Designing a minibinder for a Micrococcales N-acetyltransferase domain

The target is an N-acetyltransferase domain-containing protein from Micrococcales. Its site combines the end of a helix with neighbouring loops and strands.

Target sequence, possibly one domain of the protein: MVSFAAASVTDASARRMLSGYFAERAATFPQEQGAYRTTFPDPGQFVAPKGVFLLASDEAEEAGCGGVRVLSVPLADGEEGRAVVRYEVKHLWVKPAHRGRGLGRALLAELERRARGFGATEVVLDTNASLEAAGGLYRRHGYQSVRPYNDNPNATDWLRKPLP

Starting binder, a 69-residue minibinder with three helices: QERRTPSGRTEEEQAEIETNFRAIIILIREARRAGDRRDLKFYEAMLRVFLKRNPAERDALLEMADEMN

The predicted pose of the binder on its target:
Amino acid sequence: MVSFAAASVTDASARRMLSGYFAERAATFPQEQGAYRTTFPDPGQFVAPKGVFLLASDEAEEAGCGGVRVLSVPLADGEEGRAVVRYEVKHLWVKPAHRGRGLGRALLAELERRARGFGATEVVLDTNASLEAAGGLYRRHGYQSVRPYNDNPNATDWLRKPLP
Amino acid sequence: QERRTPSGRTEEEQAEIETNFRAIIILIREARRAGDRRDLKFYEAMLRVFLKRNPAERDALLEMADEMN
């Protein structure tokens, strides 16, 4: 049984998952792109309704994590109905032993559901072309390439999915 | 057994909408008290969009805000 629980990014379990995520990213980062730049998430960005950080469990085992946080809202009065409310997925990770079972899809879908519940009209993320399984997941689940929206040195691709 | 509110939402979905709404209201009130004008403007925009995306619940949510301290 897969389950999700909100956590502070400073909780011991969240730090364990994030440390595993960052360790894997650094170890597998393409050498020709330089060194992976680790940036721990800001706790204030991942508290509802500005965001959420989720821990995933599979059969009562810690299995993964991911977060989503608000990037932009429309500030002009009177345009709320046509406005873009953008949230960004960060730190989506499934432990190696728990891969191949649809947990990445389930976690991504839950993050999207939580973001929509906060008012998001779209979700963005950046990724690296070297992360082929993640890229395949995003393409199958409605993400499309867009122009870069940030200057993250770890990223090679920027993706967007509308949440109607 | 899934149950539906009059607006067609499950009880769980309704509870999440109300929880998220309260959190936005609290953020607005805290930003206003602190004189935090940039945060206040940001959270007020979040509230406006949130209500637009939940039109069936809008009146009940606004009544709930009037009852909050």

All structures here, and all judgements of whether a substitution strengthens, weakens or preserves binding, are computed rather than measured. Each variant is made from and compared with the template, meaning the best design so far. Substitutions always refer to the binder and carry forward only when the variant ranks higher.

Q: What does Q1G do at the binder's N-terminus?

A: It is predicted to be tolerated, with no real change in rank. The starting design cannot be placed reliably on the target, and removing this loop side chain does not alter that.

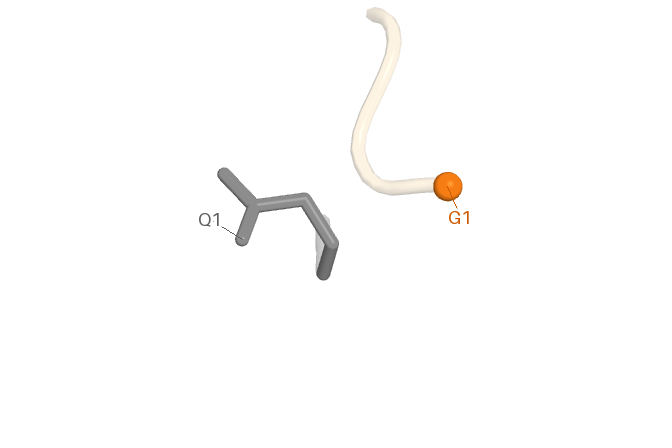
Q1G, with the old side chain gray and the new residue orange; target residues, blue in close-ups, are too distant to appear. Throughout, dashed lines are the polar contacts of just the one model drawn; the text goes by what most predictions agree on, which may be fewer bonds.

Q: How does D59P, in helix 3, fare?

A: It ranks about the same. Proline often disturbs helices, but neither version has a dependable binding mode from which to read its effect.

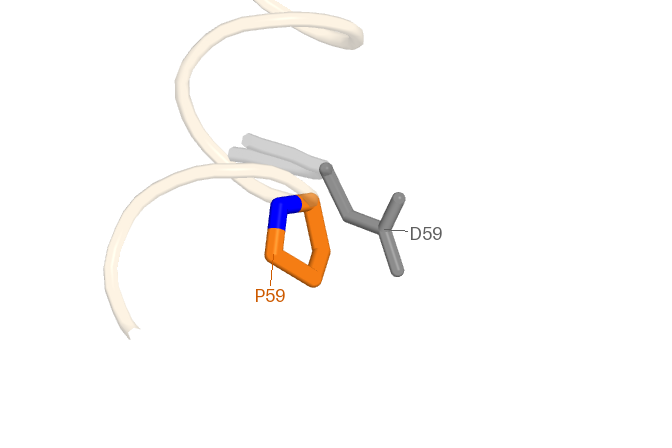
D59P, with no target residue near enough to draw.

Q: What follows from K41Q in helix 2?

A: The rank is essentially unchanged. Exchanging a positive charge for a neutral amide leaves the binder's placement uncertain.

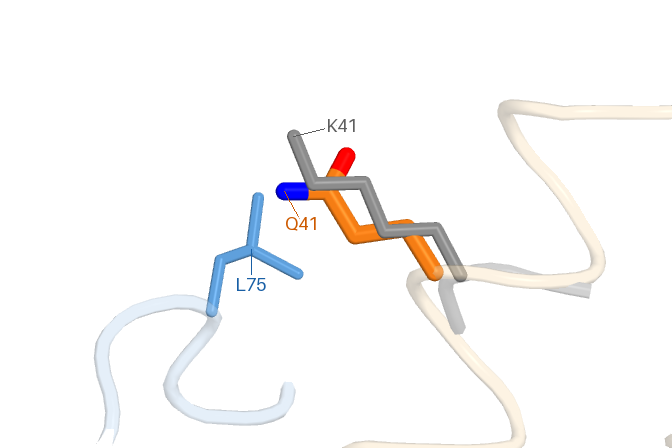
K41Q, shown with target L75.

Q: What is the effect of R53L in helix 2?

A: It is predicted to be advantageous, and this variant becomes the template. The binder now takes a defined position, with L53 lightly brushing target R116, G117, F118 and G119. Leucine may suit this helix end because it offers a nonpolar surface and removes a positive charge near target R116.

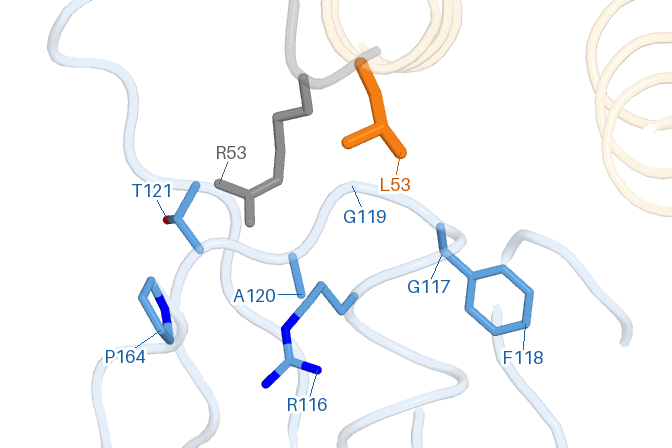
R53L, shown with target R116 through T121 and P164.

Q: How does A23V+K52L, in helices 1 and 2, compare?

A: It ranks far lower, and the binder loses its defined position. In the template, A23 grazes target A48 and P49, while K52 has no lasting contact. Branched valine may crowd that target loop, but the two effects cannot be separated.

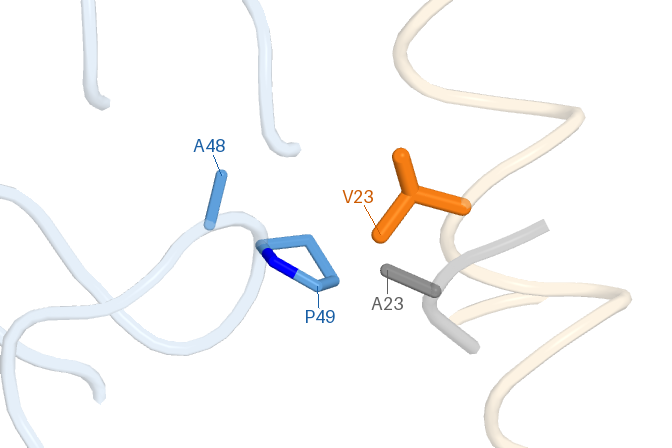
A23V, shown with target A48 and P49.

Q: What about N20F+V49L, also in helices 1 and 2?

A: The pair is predicted to be damaging. Template N20 rests against target P49 and F118, and V49 against target P74, V85 and G119. With both enlarged, no reliable placement remains. Crowding at either position is plausible.

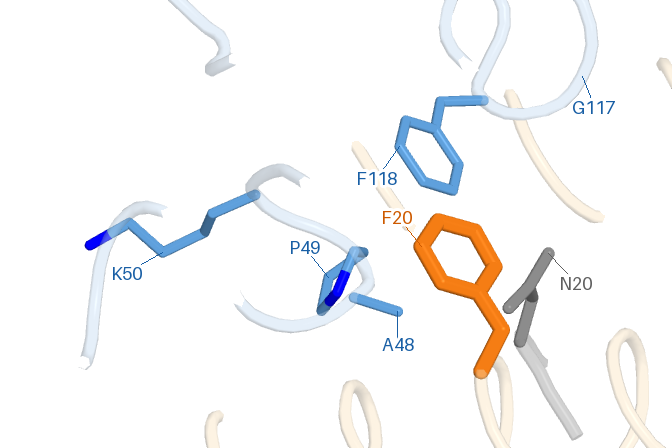
N20F, shown with target A48, P49, K50, G117 and F118.

Q: Where does V49N, in helix 2, rank?

A: It ranks lower, and the binding mode becomes uncertain. Valine meets a largely nonpolar patch formed by target P74, V85 and G119, where a polar amide is probably a poor substitute in this arrangement.

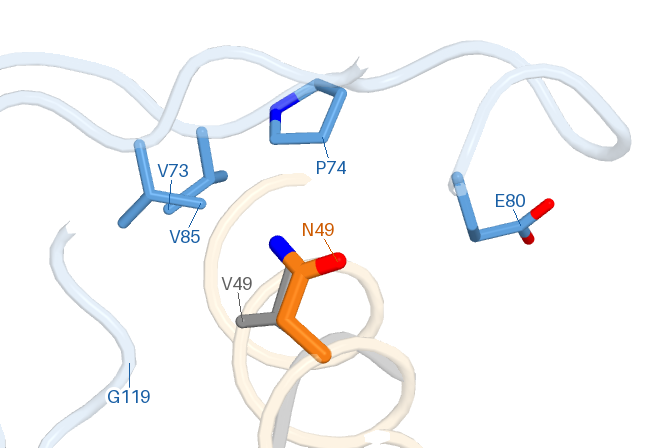
V49N overlaid on the template's pose, with target V73, P74, E80, V85 and G119.

Q: What does Y43F+R48V do in helix 2?

A: It is predicted to be very damaging. Template Y43 lies against target K50 and hydrogen-bonds to it, while R48 hydrogen-bonds to the backbone of target L75 and touches target D77. Neither new side chain can form those bonds, which may explain why the variant has no settled position, though neither substitution is tested alone.

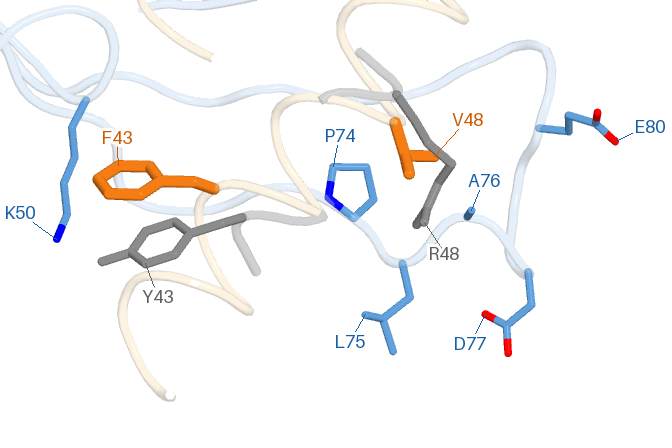
Y43F+R48V, shown with target K50, P74 through D77, and E80.

Q: How does A45L, in helix 2, turn out?

A: It ranks far lower. The small A45 nestles against target V73 and L75, whereas the leucine variant cannot be placed reliably. There seems to be too little room for a larger side chain, even a nonpolar one.

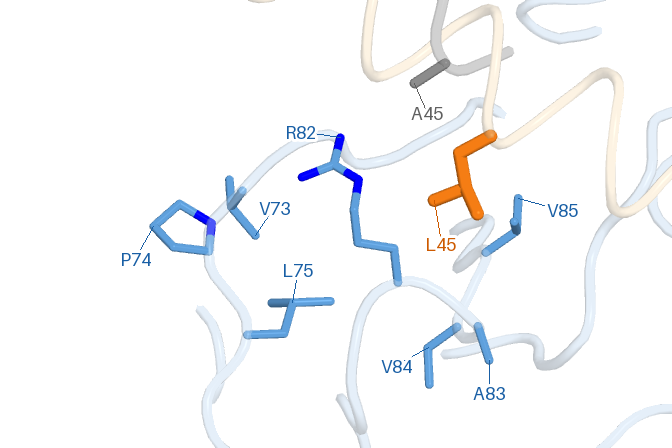
A45L, shown with target V73 through L75 and R82 through V85.

Q: What happens with F42L in helix 2?

A: The variant ranks far higher and becomes the template. F42 touches target V70 and V73; L42 keeps only the V70 contact, and the binder shifts. Binder L27 now meets target P49, M46 meets target V85, and V49 meets target T121. Meanwhile, binder N20 leaves target P49, and Y43 loses its hydrogen bond and packing with target K50. The smaller hydrophobic side chain probably lets both helices settle into a better overall fit.

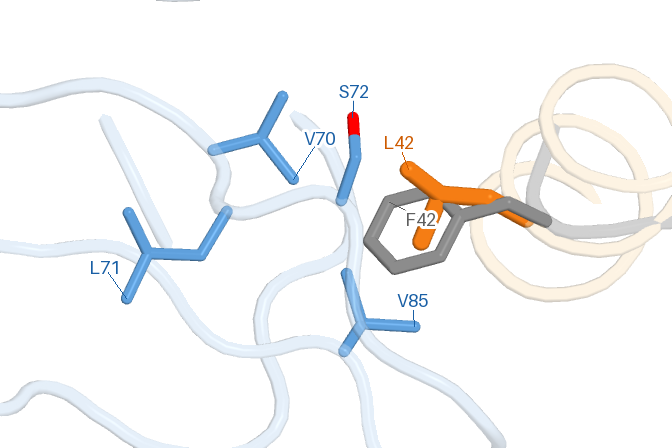
F42L, with the old binder overlaid on the new pose, beside target V70, L71, S72 and V85.

Q: How does R3P+E67R, in the opening loop and helix 3, fare?

A: It is predicted to be tolerated, and the template stays. Neither position holds a contact with the target before or after, consistent with the similar rank.

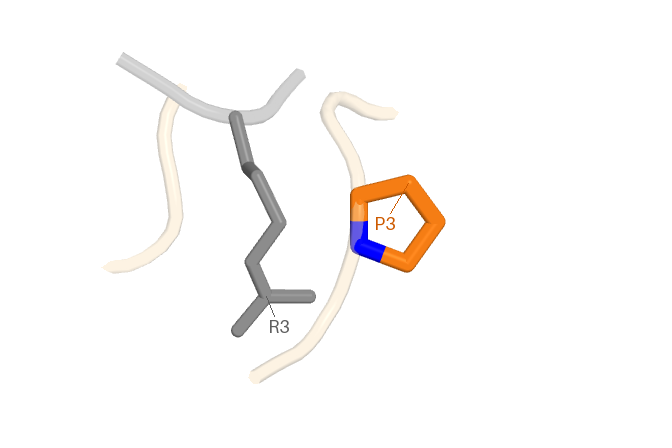
R3P, with the old binder overlaid on the new pose and no target residue nearby.

Q: What comes of E16D+R48Q, in helices 1 and 2?

A: This pair ranks far lower. Binder E16 forms a salt bridge with target R113, and R48 skims target A83; both contacts disappear. So does the hydrogen bond from binder N20 to the backbone of target G117. Binder D39 gains a hydrogen bond to target S72 and K41 a contact with target L75, evidently without compensating. Aspartate may be too short to hold the salt bridge, although R48Q could also contribute.

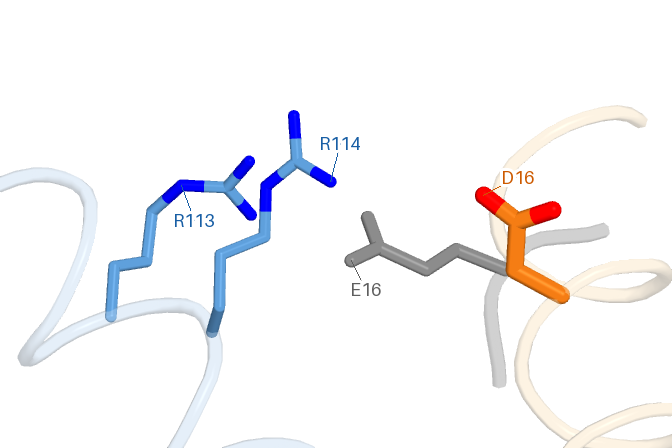
E16D, shown with target R113 and R114.

Q: What comes of Q14M+L53Y, in the same two helices?

A: The pair is predicted to be advantageous, and both substitutions enter the template. L53 rests against target R116. Y53 keeps that contact, adds target G119 and hydrogen-bonds to the backbone of target A120. Position 14 has no persistent contact either way. Tyrosine, with a ring for packing and a hydroxyl for bonding, is the likelier cause, but no variant isolates it.

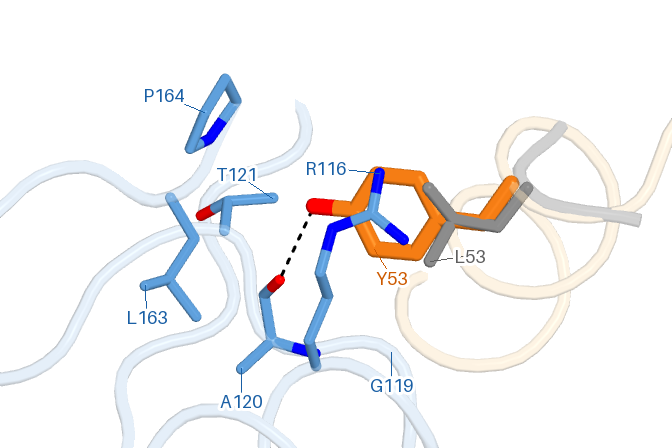
L53Y, shown with target R116, G119, A120, T121, L163 and P164.

Q: Where does L27Y, in helix 1, rank?

A: It ranks far lower. Both side chains touch target P49 and K50, so the contact changes lie elsewhere. Binder N20 regains target P49 but loses its hydrogen bond to target G117, E16 loses its salt bridge with target R113, and F50 parts from target G117. The bulkier ring may lever the binder away from the target helix.

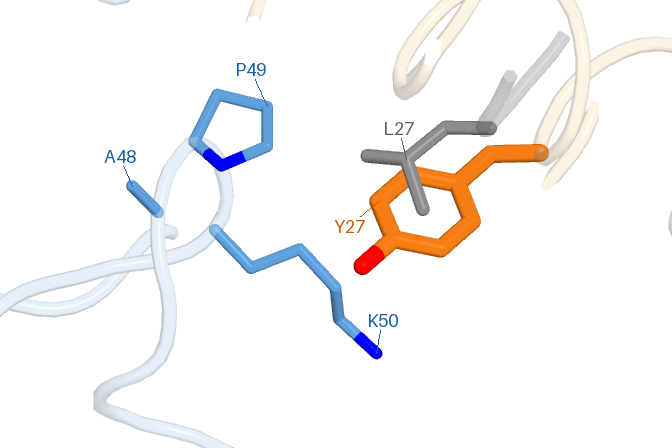
L27Y, shown with target A48, P49 and K50.

Q: What does V49N do in the current template?

A: Here it is predicted to be tolerated, ranking about level, so valine stays. V49 touches target G119 and T121. N49 gives up T121 but keeps G119 and hydrogen-bonds to its backbone, while binder K41 gains target L75 and L42 gains target V85. The binder has shifted since V49N ranked lower, which may now give the amide a bonding partner.

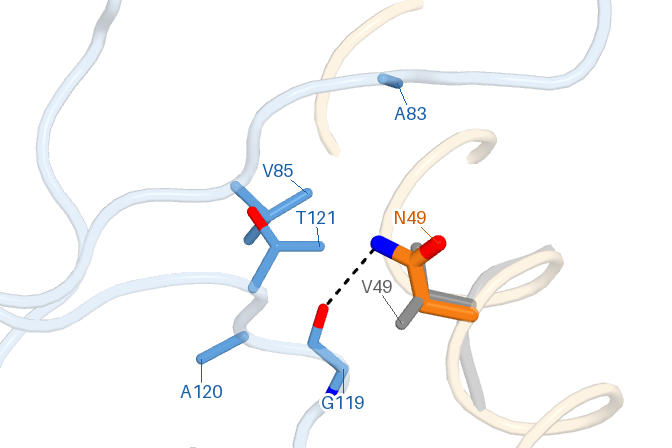
V49N, shown with target A83, V85, G119, A120 and T121.

Q: How does I26R, in helix 1, compare?

A: Its rank hardly moves. Neither isoleucine nor arginine maintains a target contact, which probably explains why so large a chemical change matters so little.

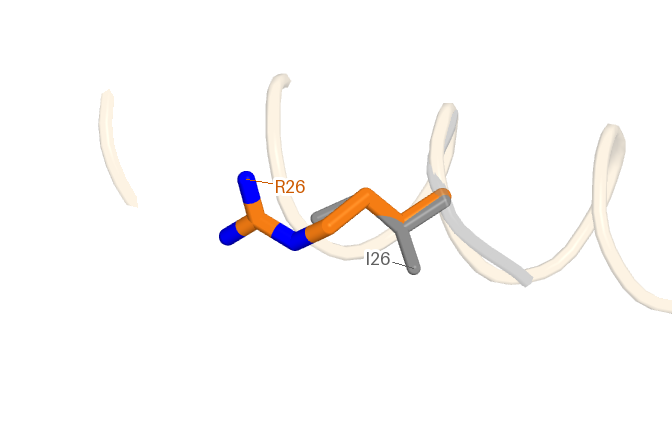
I26R, with no target residue within drawing range.

Q: What is the effect of N20E in helix 1?

A: It is predicted to be severely damaging. Glutamate still touches target F118 but loses asparagine's hydrogen bond to the backbone of target G117. Binder E16 also loses its salt bridge with target R113, and F50 its contact with target G117. Asparagine can donate a hydrogen bond to a backbone carbonyl and charged glutamate cannot, so the substitution probably loosens this whole patch.

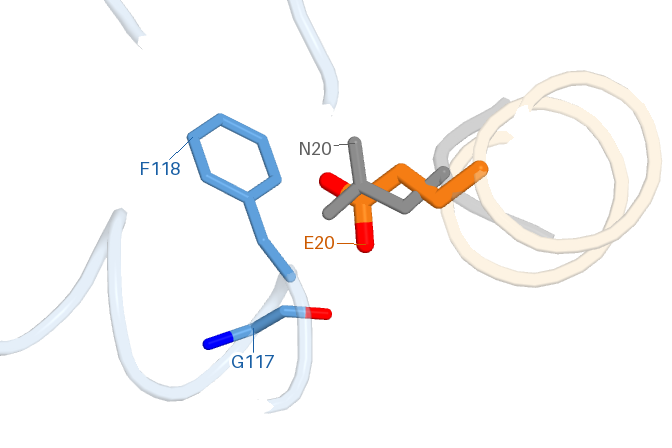
N20E, shown with target G117 and F118.

The best design overall carries Q14M+F42L+R53Y relative to the start. It ranks far higher than the starting binder, and its interface is predicted with confidence.

Final sequence: QERRTPSGRTEEEMAEIETNFRAIIILIREARRAGDRRDLKLYEAMLRVFLKYNPAERDALLEMADEMN

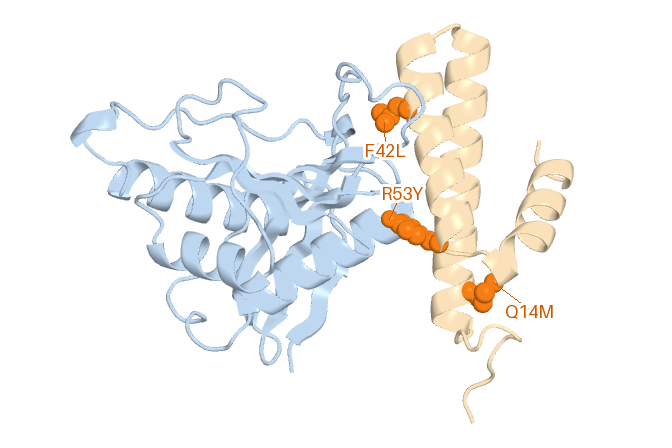
The final complex, with the target pale blue, the binder pale orange and side chains that differ from the start as orange spheres.

The predictions favor a binder that grips the end of the target helix with well-placed polar groups: glutamate at 16 for target R113, asparagine at 20 for the backbone of target G117, and tyrosine at 53 against target R116 and G119, bonding to the backbone of A120. Binder F50 adds packing against target G117, and position 49 accepts valine or, in the later arrangement, asparagine beside target G119.

Elsewhere they favor mostly nonpolar side chains of modest size. Binder A23, I24, L27 and M46 surround target P49, with M46 also reaching target V85, L42 meeting target V70 and Y43 lying against target K50. They disfavor arginine at 53, glutamate at 20, tyrosine at 27, phenylalanine at 42 and, at least in the earlier arrangement, leucine at 45. Paired substitutions also suggest caution about shortening 16 or enlarging 20 and 23, while changes away from the interface, at 3, 26 and 67, make little predicted difference.